# Fitting a two-helix minibinder to mannitol enzyme IIA

The surface this binder covered ran from one helix, across loops and a patch of hydrophobic side chains and histidines, to another helix ending in polar residues. It belonged to the mannitol-specific phosphotransferase enzyme IIA component from Bacillota.

Target sequence: MGFSFFGKKEKKPETDKVQGHMDNTGVNVNKYYGILDLKNIKTGQKSVSKEEAIEMAGQLLVDGGYVLPGYIEAMQEREKVYSTYIGEGIAIPHGVGAAKDKIIRTGISVLQFPDGVIFGENKVAYLVVGIAGKGNEHMKILTNIAEFIQEGEAIKELFTVKDSERIYRALTDKL

The binder had 65 residues, forming two helices joined by a loop.

Starting sequence: MEELERELERLKQEFLRRASDLFNPPPEEETDPEALKRYQKAARKASRDFAEYAVALREYKRRNS

Every structure and outcome here was computed, and none was measured in a lab. Each candidate added substitutions to the best design so far, called the baseline.

## The second helix and the central patch

Candidate 1 made Q40->N in the binder's second helix, where glutamine touched target Y82 and hydrogen-bonded to the backbone of target V81. This was predicted to give a looser binder than the baseline. No reliable pose emerged; asparagine, one carbon shorter, may have lacked the necessary reach.

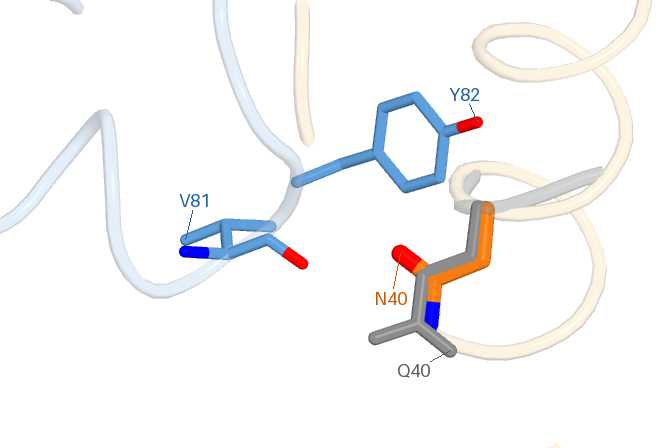
Q40->N beside target V81 and Y82, with the old side chain gray, the new one orange and target residues blue. Each close-up shows one of several predicted models, with close polar atoms joined by dashes; the description keeps to bonds found in a majority of the models.

Candidate 2 made F23->I at the end of the first helix, where the ring sat against target I92, H94, I131, H138 and L142. Relative to the baseline, this greatly strengthened the predicted association, and it was carried forward.

Isoleucine kept all those partners except L142, and the binder shifted. Binder L8 and K12 reached target Q150, and binder F15 reached target I149, while binder L22 and Y39 lost hydrogen bonds to target R78. The compact, branched side chain probably let the whole helix settle more favorably.

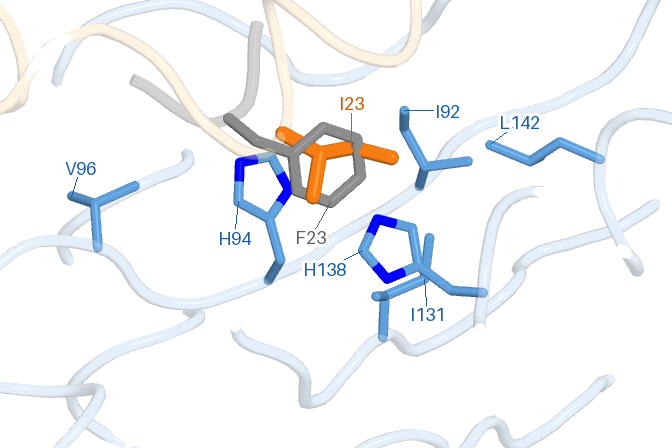
F23->I among target I92, H94, I131, H138 and L142.

Candidate 3 combined I23->P, on that central patch, with R48->W in the second helix, where arginine grazed target E88. Modeling suggested much looser binding than the baseline's, with no dependable placement. Proline may have distorted the helix end, though the bulky tryptophan could also have contributed.

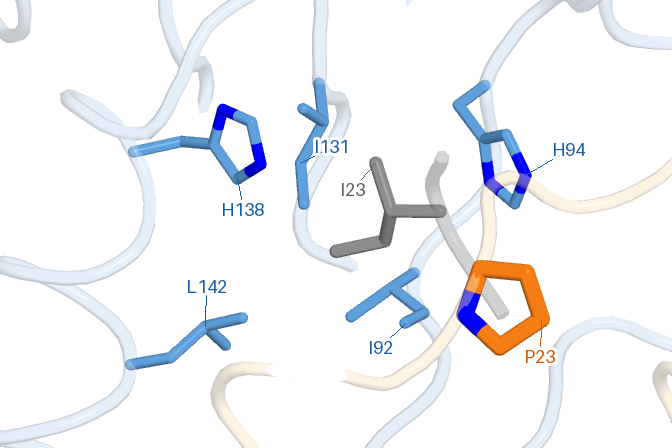
I23->P laid onto the baseline's pose, near target I92, H94, I131 and H138.

Candidate 4 paired R48->V, beside target E88, with R58->M farther along the second helix. Binder R58 had touched target E151 and hydrogen-bonded to the backbone of target Q150. The pair was predicted to make a much looser binder, and its pose was uncertain. Methionine's side chain cannot donate that hydrogen bond, which may have been part of the cost.

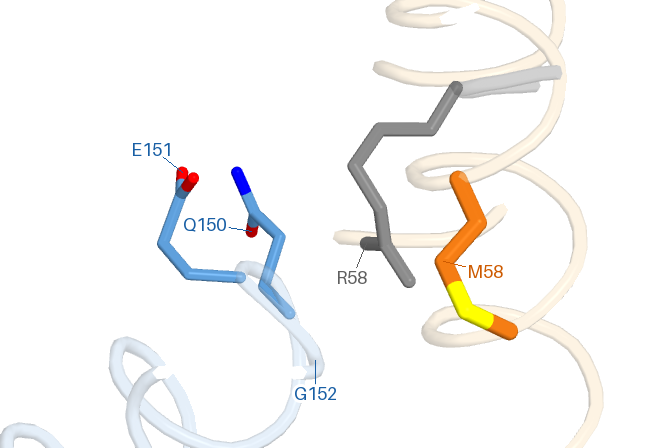
R58->M laid onto the baseline's pose, near target Q150, E151 and G152.

Candidate 5 made L22->F in the first helix, at a residue sharing a backbone hydrogen bond with target H94. This greatly weakened the computed association relative to the baseline. The ring met target T84, I86 and I92, but binder I23 lost target I131, and binder K12 and E30 lost hydrogen bonds. Accommodating the ring probably disturbed the wider fit.

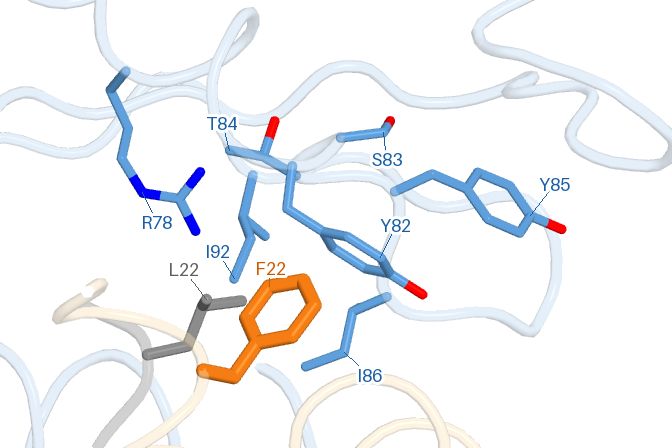
L22->F near target R78, T84, I86 and I92.

Candidate 6 joined L16->W, where the first helix met target M139, L142 and T143, with I23->L on the central patch. Modeling pointed to much looser binding than the baseline's and gave no trustworthy pose. Tryptophan may have been too large, or leucine's different branching unsuitable; the two effects could not be separated.

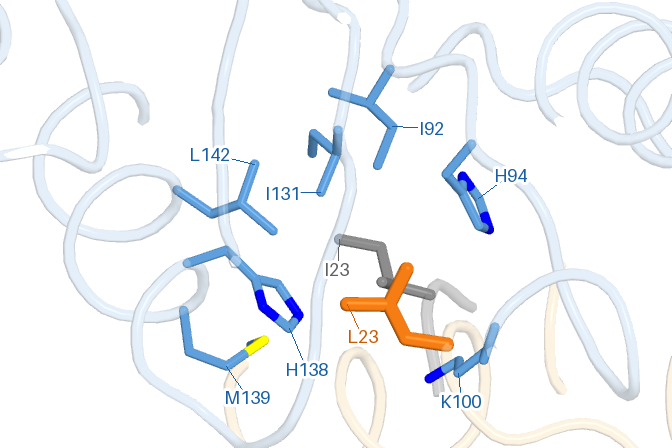
I23->L among target I92, H94, I131, H138 and L142.

## The loop and the flanks

Candidate 7 made two charge reversals, E30->K and R44->E. In the binder's loop, E30 had touched target V96 and hydrogen-bonded to the backbone of G97. In its second helix, R44 had lain against target Y85, I86 and the similarly charged K123, and bonded to the backbone of N122. The pair was predicted to bind more loosely than the baseline.

Binder E44 formed a salt bridge with target K123 but gave up Y85 and N122, while binder K30 only brushed the target. The new charge pair apparently did not repay the losses.

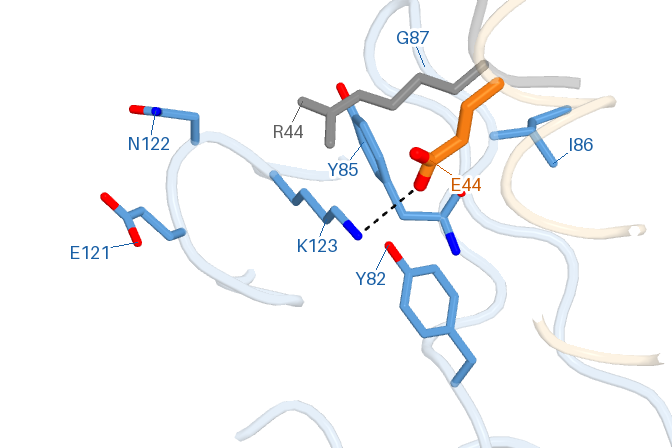
R44->E near target Y85, I86, N122 and K123.

Candidate 8 made R58->Q alone, replacing the arginine that met target E151 and the backbone of Q150. Relative to the baseline, this sharply weakened the predicted association, leaving the pose unresolved. Arginine's reach and positive charge probably suited this acidic helix end better than neutral glutamine or methionine did.

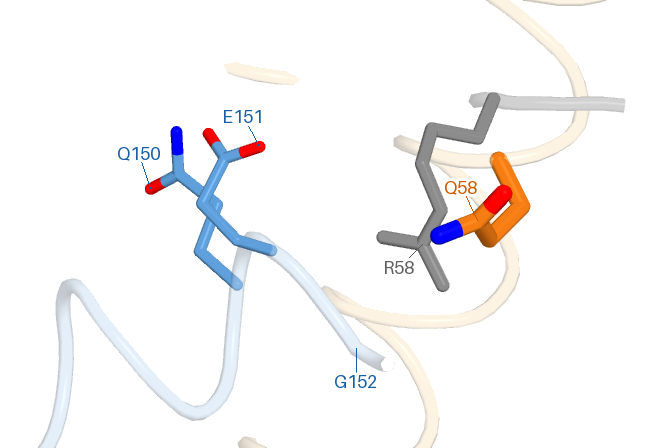
R58->Q laid onto the baseline's pose, near target Q150, E151 and G152.

Candidate 9 combined L16->I, against target M139, L142 and T143, with A51->L, where the second helix touched target E88. The modeled complex suggested much looser binding than the baseline's. Both positions kept their partners and added one, target A146 and I149 respectively, but binder L22 lost its bond to target H94 and binder I23 lost target I131. As with L22->F, extra packing may have come at the central patch's expense.

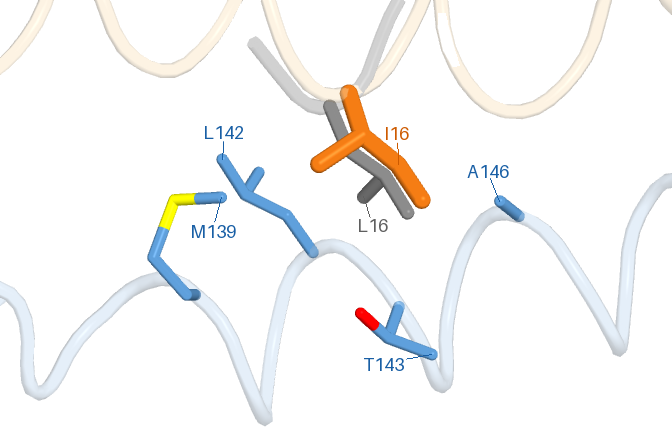
L16->I against target M139, L142, T143 and A146.

Candidate 10 paired S20->D, where the first helix touched target M139, with K41->Q, where the second skimmed target Y82. Together they were predicted to make a tighter binder, and both entered the baseline. The new residues kept the same partners, so contacts did not explain the gain. The more negative overall charge might have helped, but neither substitution could be credited alone.

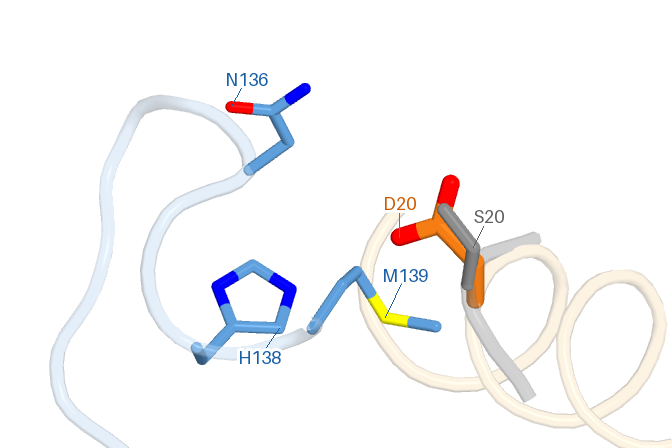
S20->D near target N136, H138 and M139.

Candidate 11 made K37->E in the second helix, where lysine rested on target Y82. This weakened the computed association relative to the new baseline. Glutamate still touched the same ring, leaving the cause unclear, although an aromatic face generally favors a positive neighbor over a negative one.

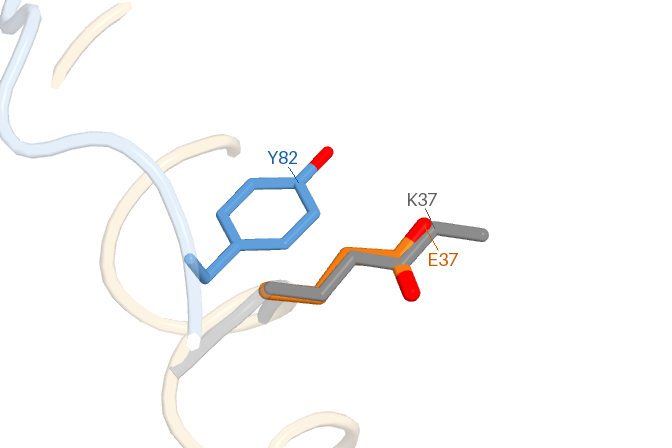
K37->E beside target Y82.

## The hydrophobic face

Candidate 12 made F50->S, replacing a second-helix ring that covered target A146, I149 and Q150. Modeling suggested far looser binding than the baseline's, without a convincing pose. Small, polar serine probably left that stretch of target helix poorly covered.

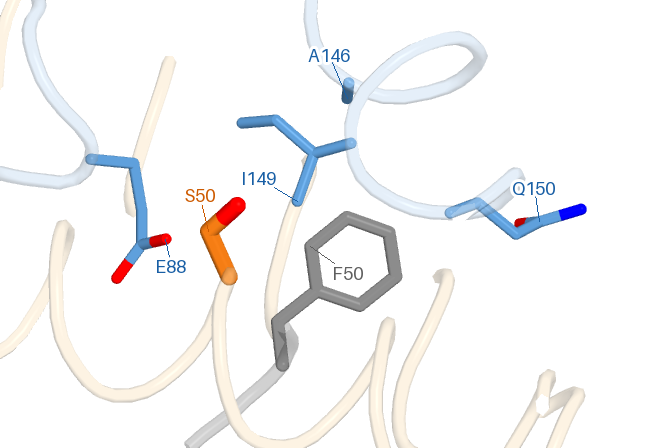
F50->S laid onto the baseline's pose, near target A146, I149 and Q150.

Candidate 13 made I23->T, where isoleucine nestled among target I92, H94, I131 and H138. The result was predicted to be a much looser binder and could not be placed reliably. Threonine branches like isoleucine but is smaller and carries a hydroxyl, suggesting that branching without enough hydrophobic bulk was insufficient.

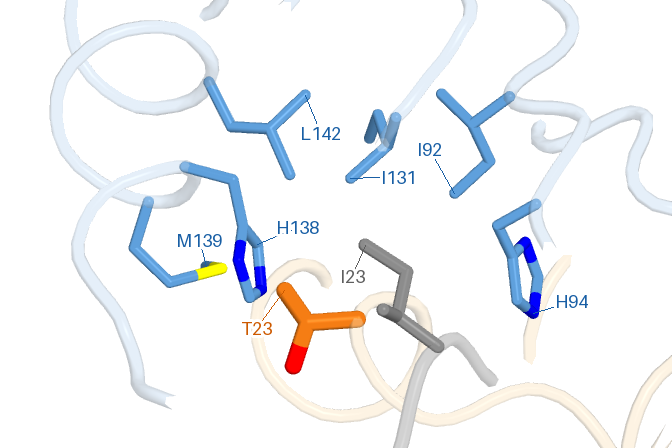
I23->T laid onto the baseline's pose, near target I92, H94, I131 and H138.

Candidate 14 combined I23->E, on the same patch, with A54->Y, where the second helix touched target Q150. Relative to the baseline, the pair greatly weakened the predicted association, and no clear pose emerged. Burying a charge, crowding in a tyrosine, or both could have been responsible.

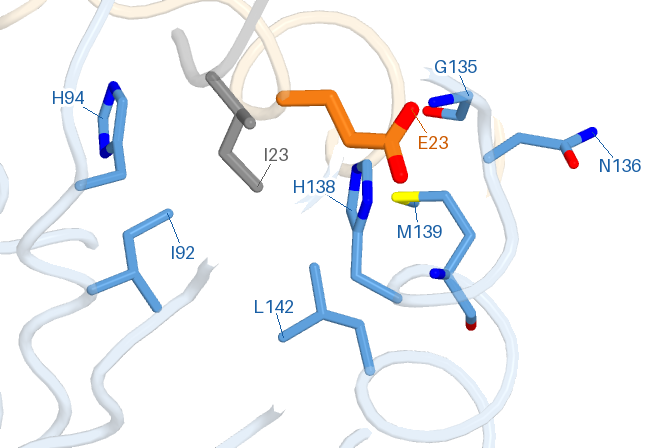
I23->E laid onto the baseline's pose, near target I92, H94, H138 and L142.

Candidate 15 made I23->F, returning the original ring to isoleucine's place among target I92, H94, I131 and H138. The modeled complex indicated much looser binding than the baseline's. The ring regained target L142 and the pose shifted again, separating binder L8 from target Q150 and binder F15 from target I86 and I149. This supported the idea that position 23 governed how the whole binder sat.

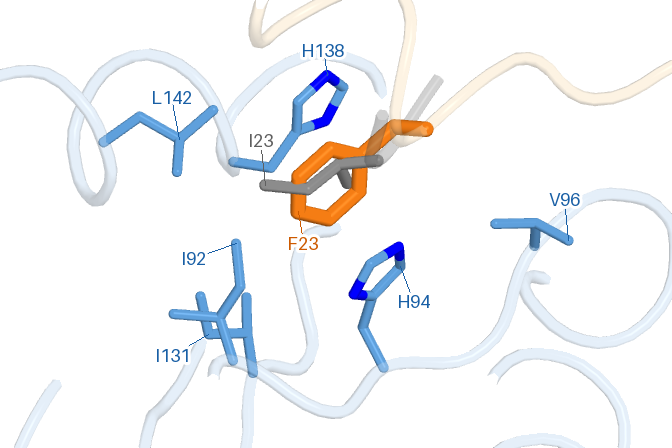
I23->F among target I92, H94, I131, H138 and L142.

## The polar rim

Candidate 16 made K12->I in the first helix. Lysine had touched target A146, formed a salt bridge with E147 and hydrogen-bonded to Q150. The substitution was predicted to give a much looser binder than the baseline, with an uncertain pose. Isoleucine's side chain can make neither polar interaction, the likely reason.

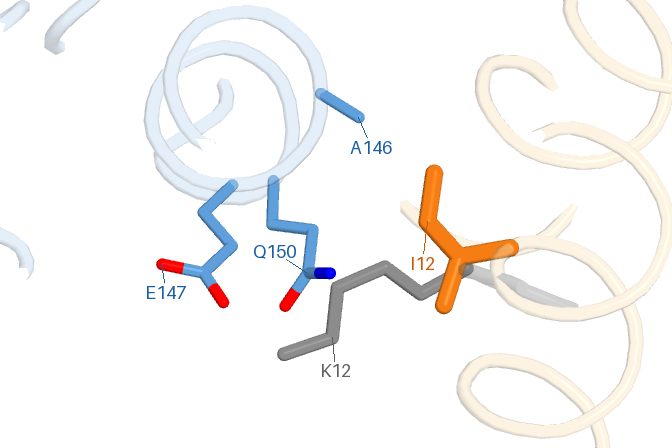
K12->I near target A146, E147 and Q150.

Candidate 17 changed the binder's loop with P25->F and E30->R. Both old residues had touched target V96, and the glutamate had bonded to the backbone of target G97. The pair greatly weakened the modeled association relative to the baseline. Phenylalanine found no consistent partner, arginine merely rested on target G97, and binder P33, L36 and A43 lost contacts. The altered loop may have unsettled the helix that followed it.

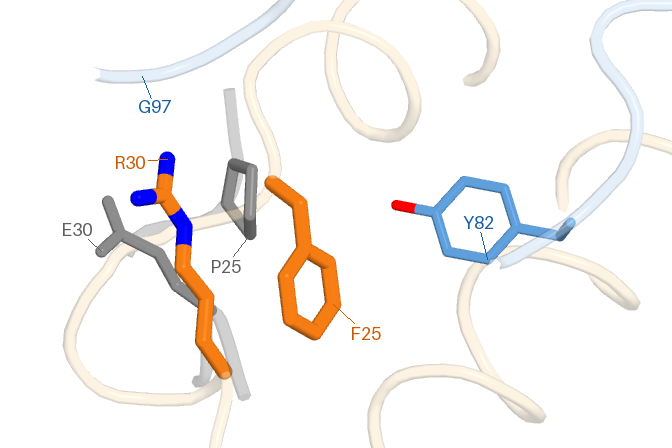
P25->F and E30->R near target Y82 and G97, with the old binder laid onto the new pose.

Candidate 18 made R44->K, where arginine met target Y85, I86, K123 and the backbone of N122. The modeled complex suggested essentially unchanged binding, and the baseline stayed. Lysine kept target Y85 and the N122 hydrogen bond, both of which glutamate had lost. Reduced packing may have been offset by less repulsion from target K123.

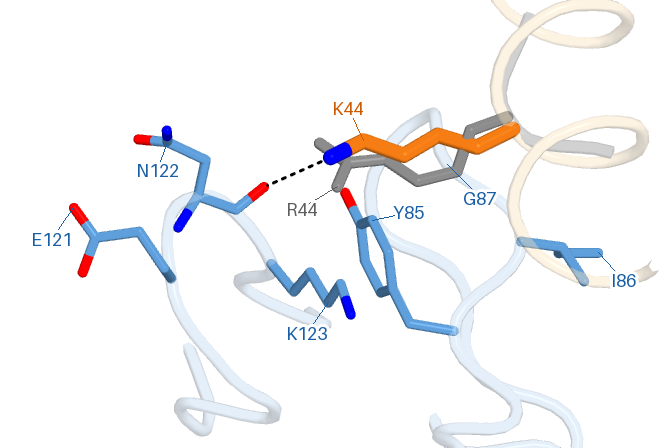
R44->K near target Y85, I86, N122 and K123.

## The whole interface

The best design was candidate 10, carrying F23->I, S20->D and K41->Q. Its interface was modeled confidently, and its predicted binding was far stronger than the starting design's.

Final sequence: MEELERELERLKQEFLRRADDLINPPPEEETDPEALKRYQQAARKASRDFAEYAVALREYKRRNS

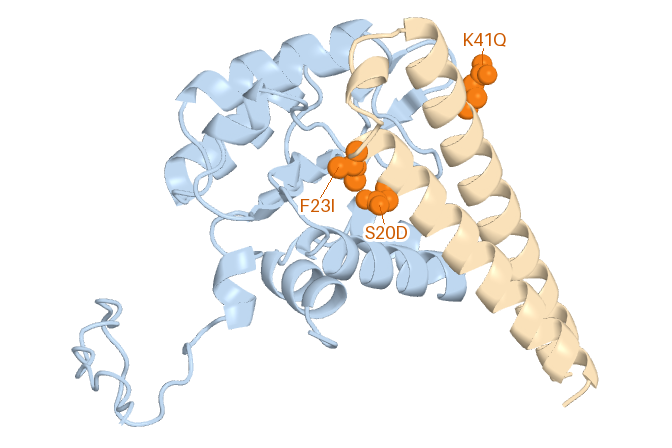
The final complex, with the target pale blue, the binder pale orange and side chains that differ from the start as orange spheres.

Above all, the predictions favored a compact, branched hydrophobic residue at binder position 23, against target I92, H94, I131 and H138. Isoleucine did far better there than phenylalanine or threonine. Along the target helix ending at E151, they favored a large hydrophobic ring at binder position 50 and long, positive hydrogen-bond donors at 12 and 58. Position 44 accepted arginine or lysine, position 37 preferred lysine to glutamate, and binder D20 and Q41 helped as a pair. In the starting design, position 40 preferred glutamine to the shorter asparagine.

The predictions argued against enlarging binder L22 to phenylalanine or making position 23 polar. They also suggested keeping binder L16, P25 and E30 and the small alanines at 51 and 54, although these were changed only in combinations. New packing was generally a poor trade when it disturbed the fit on the central patch.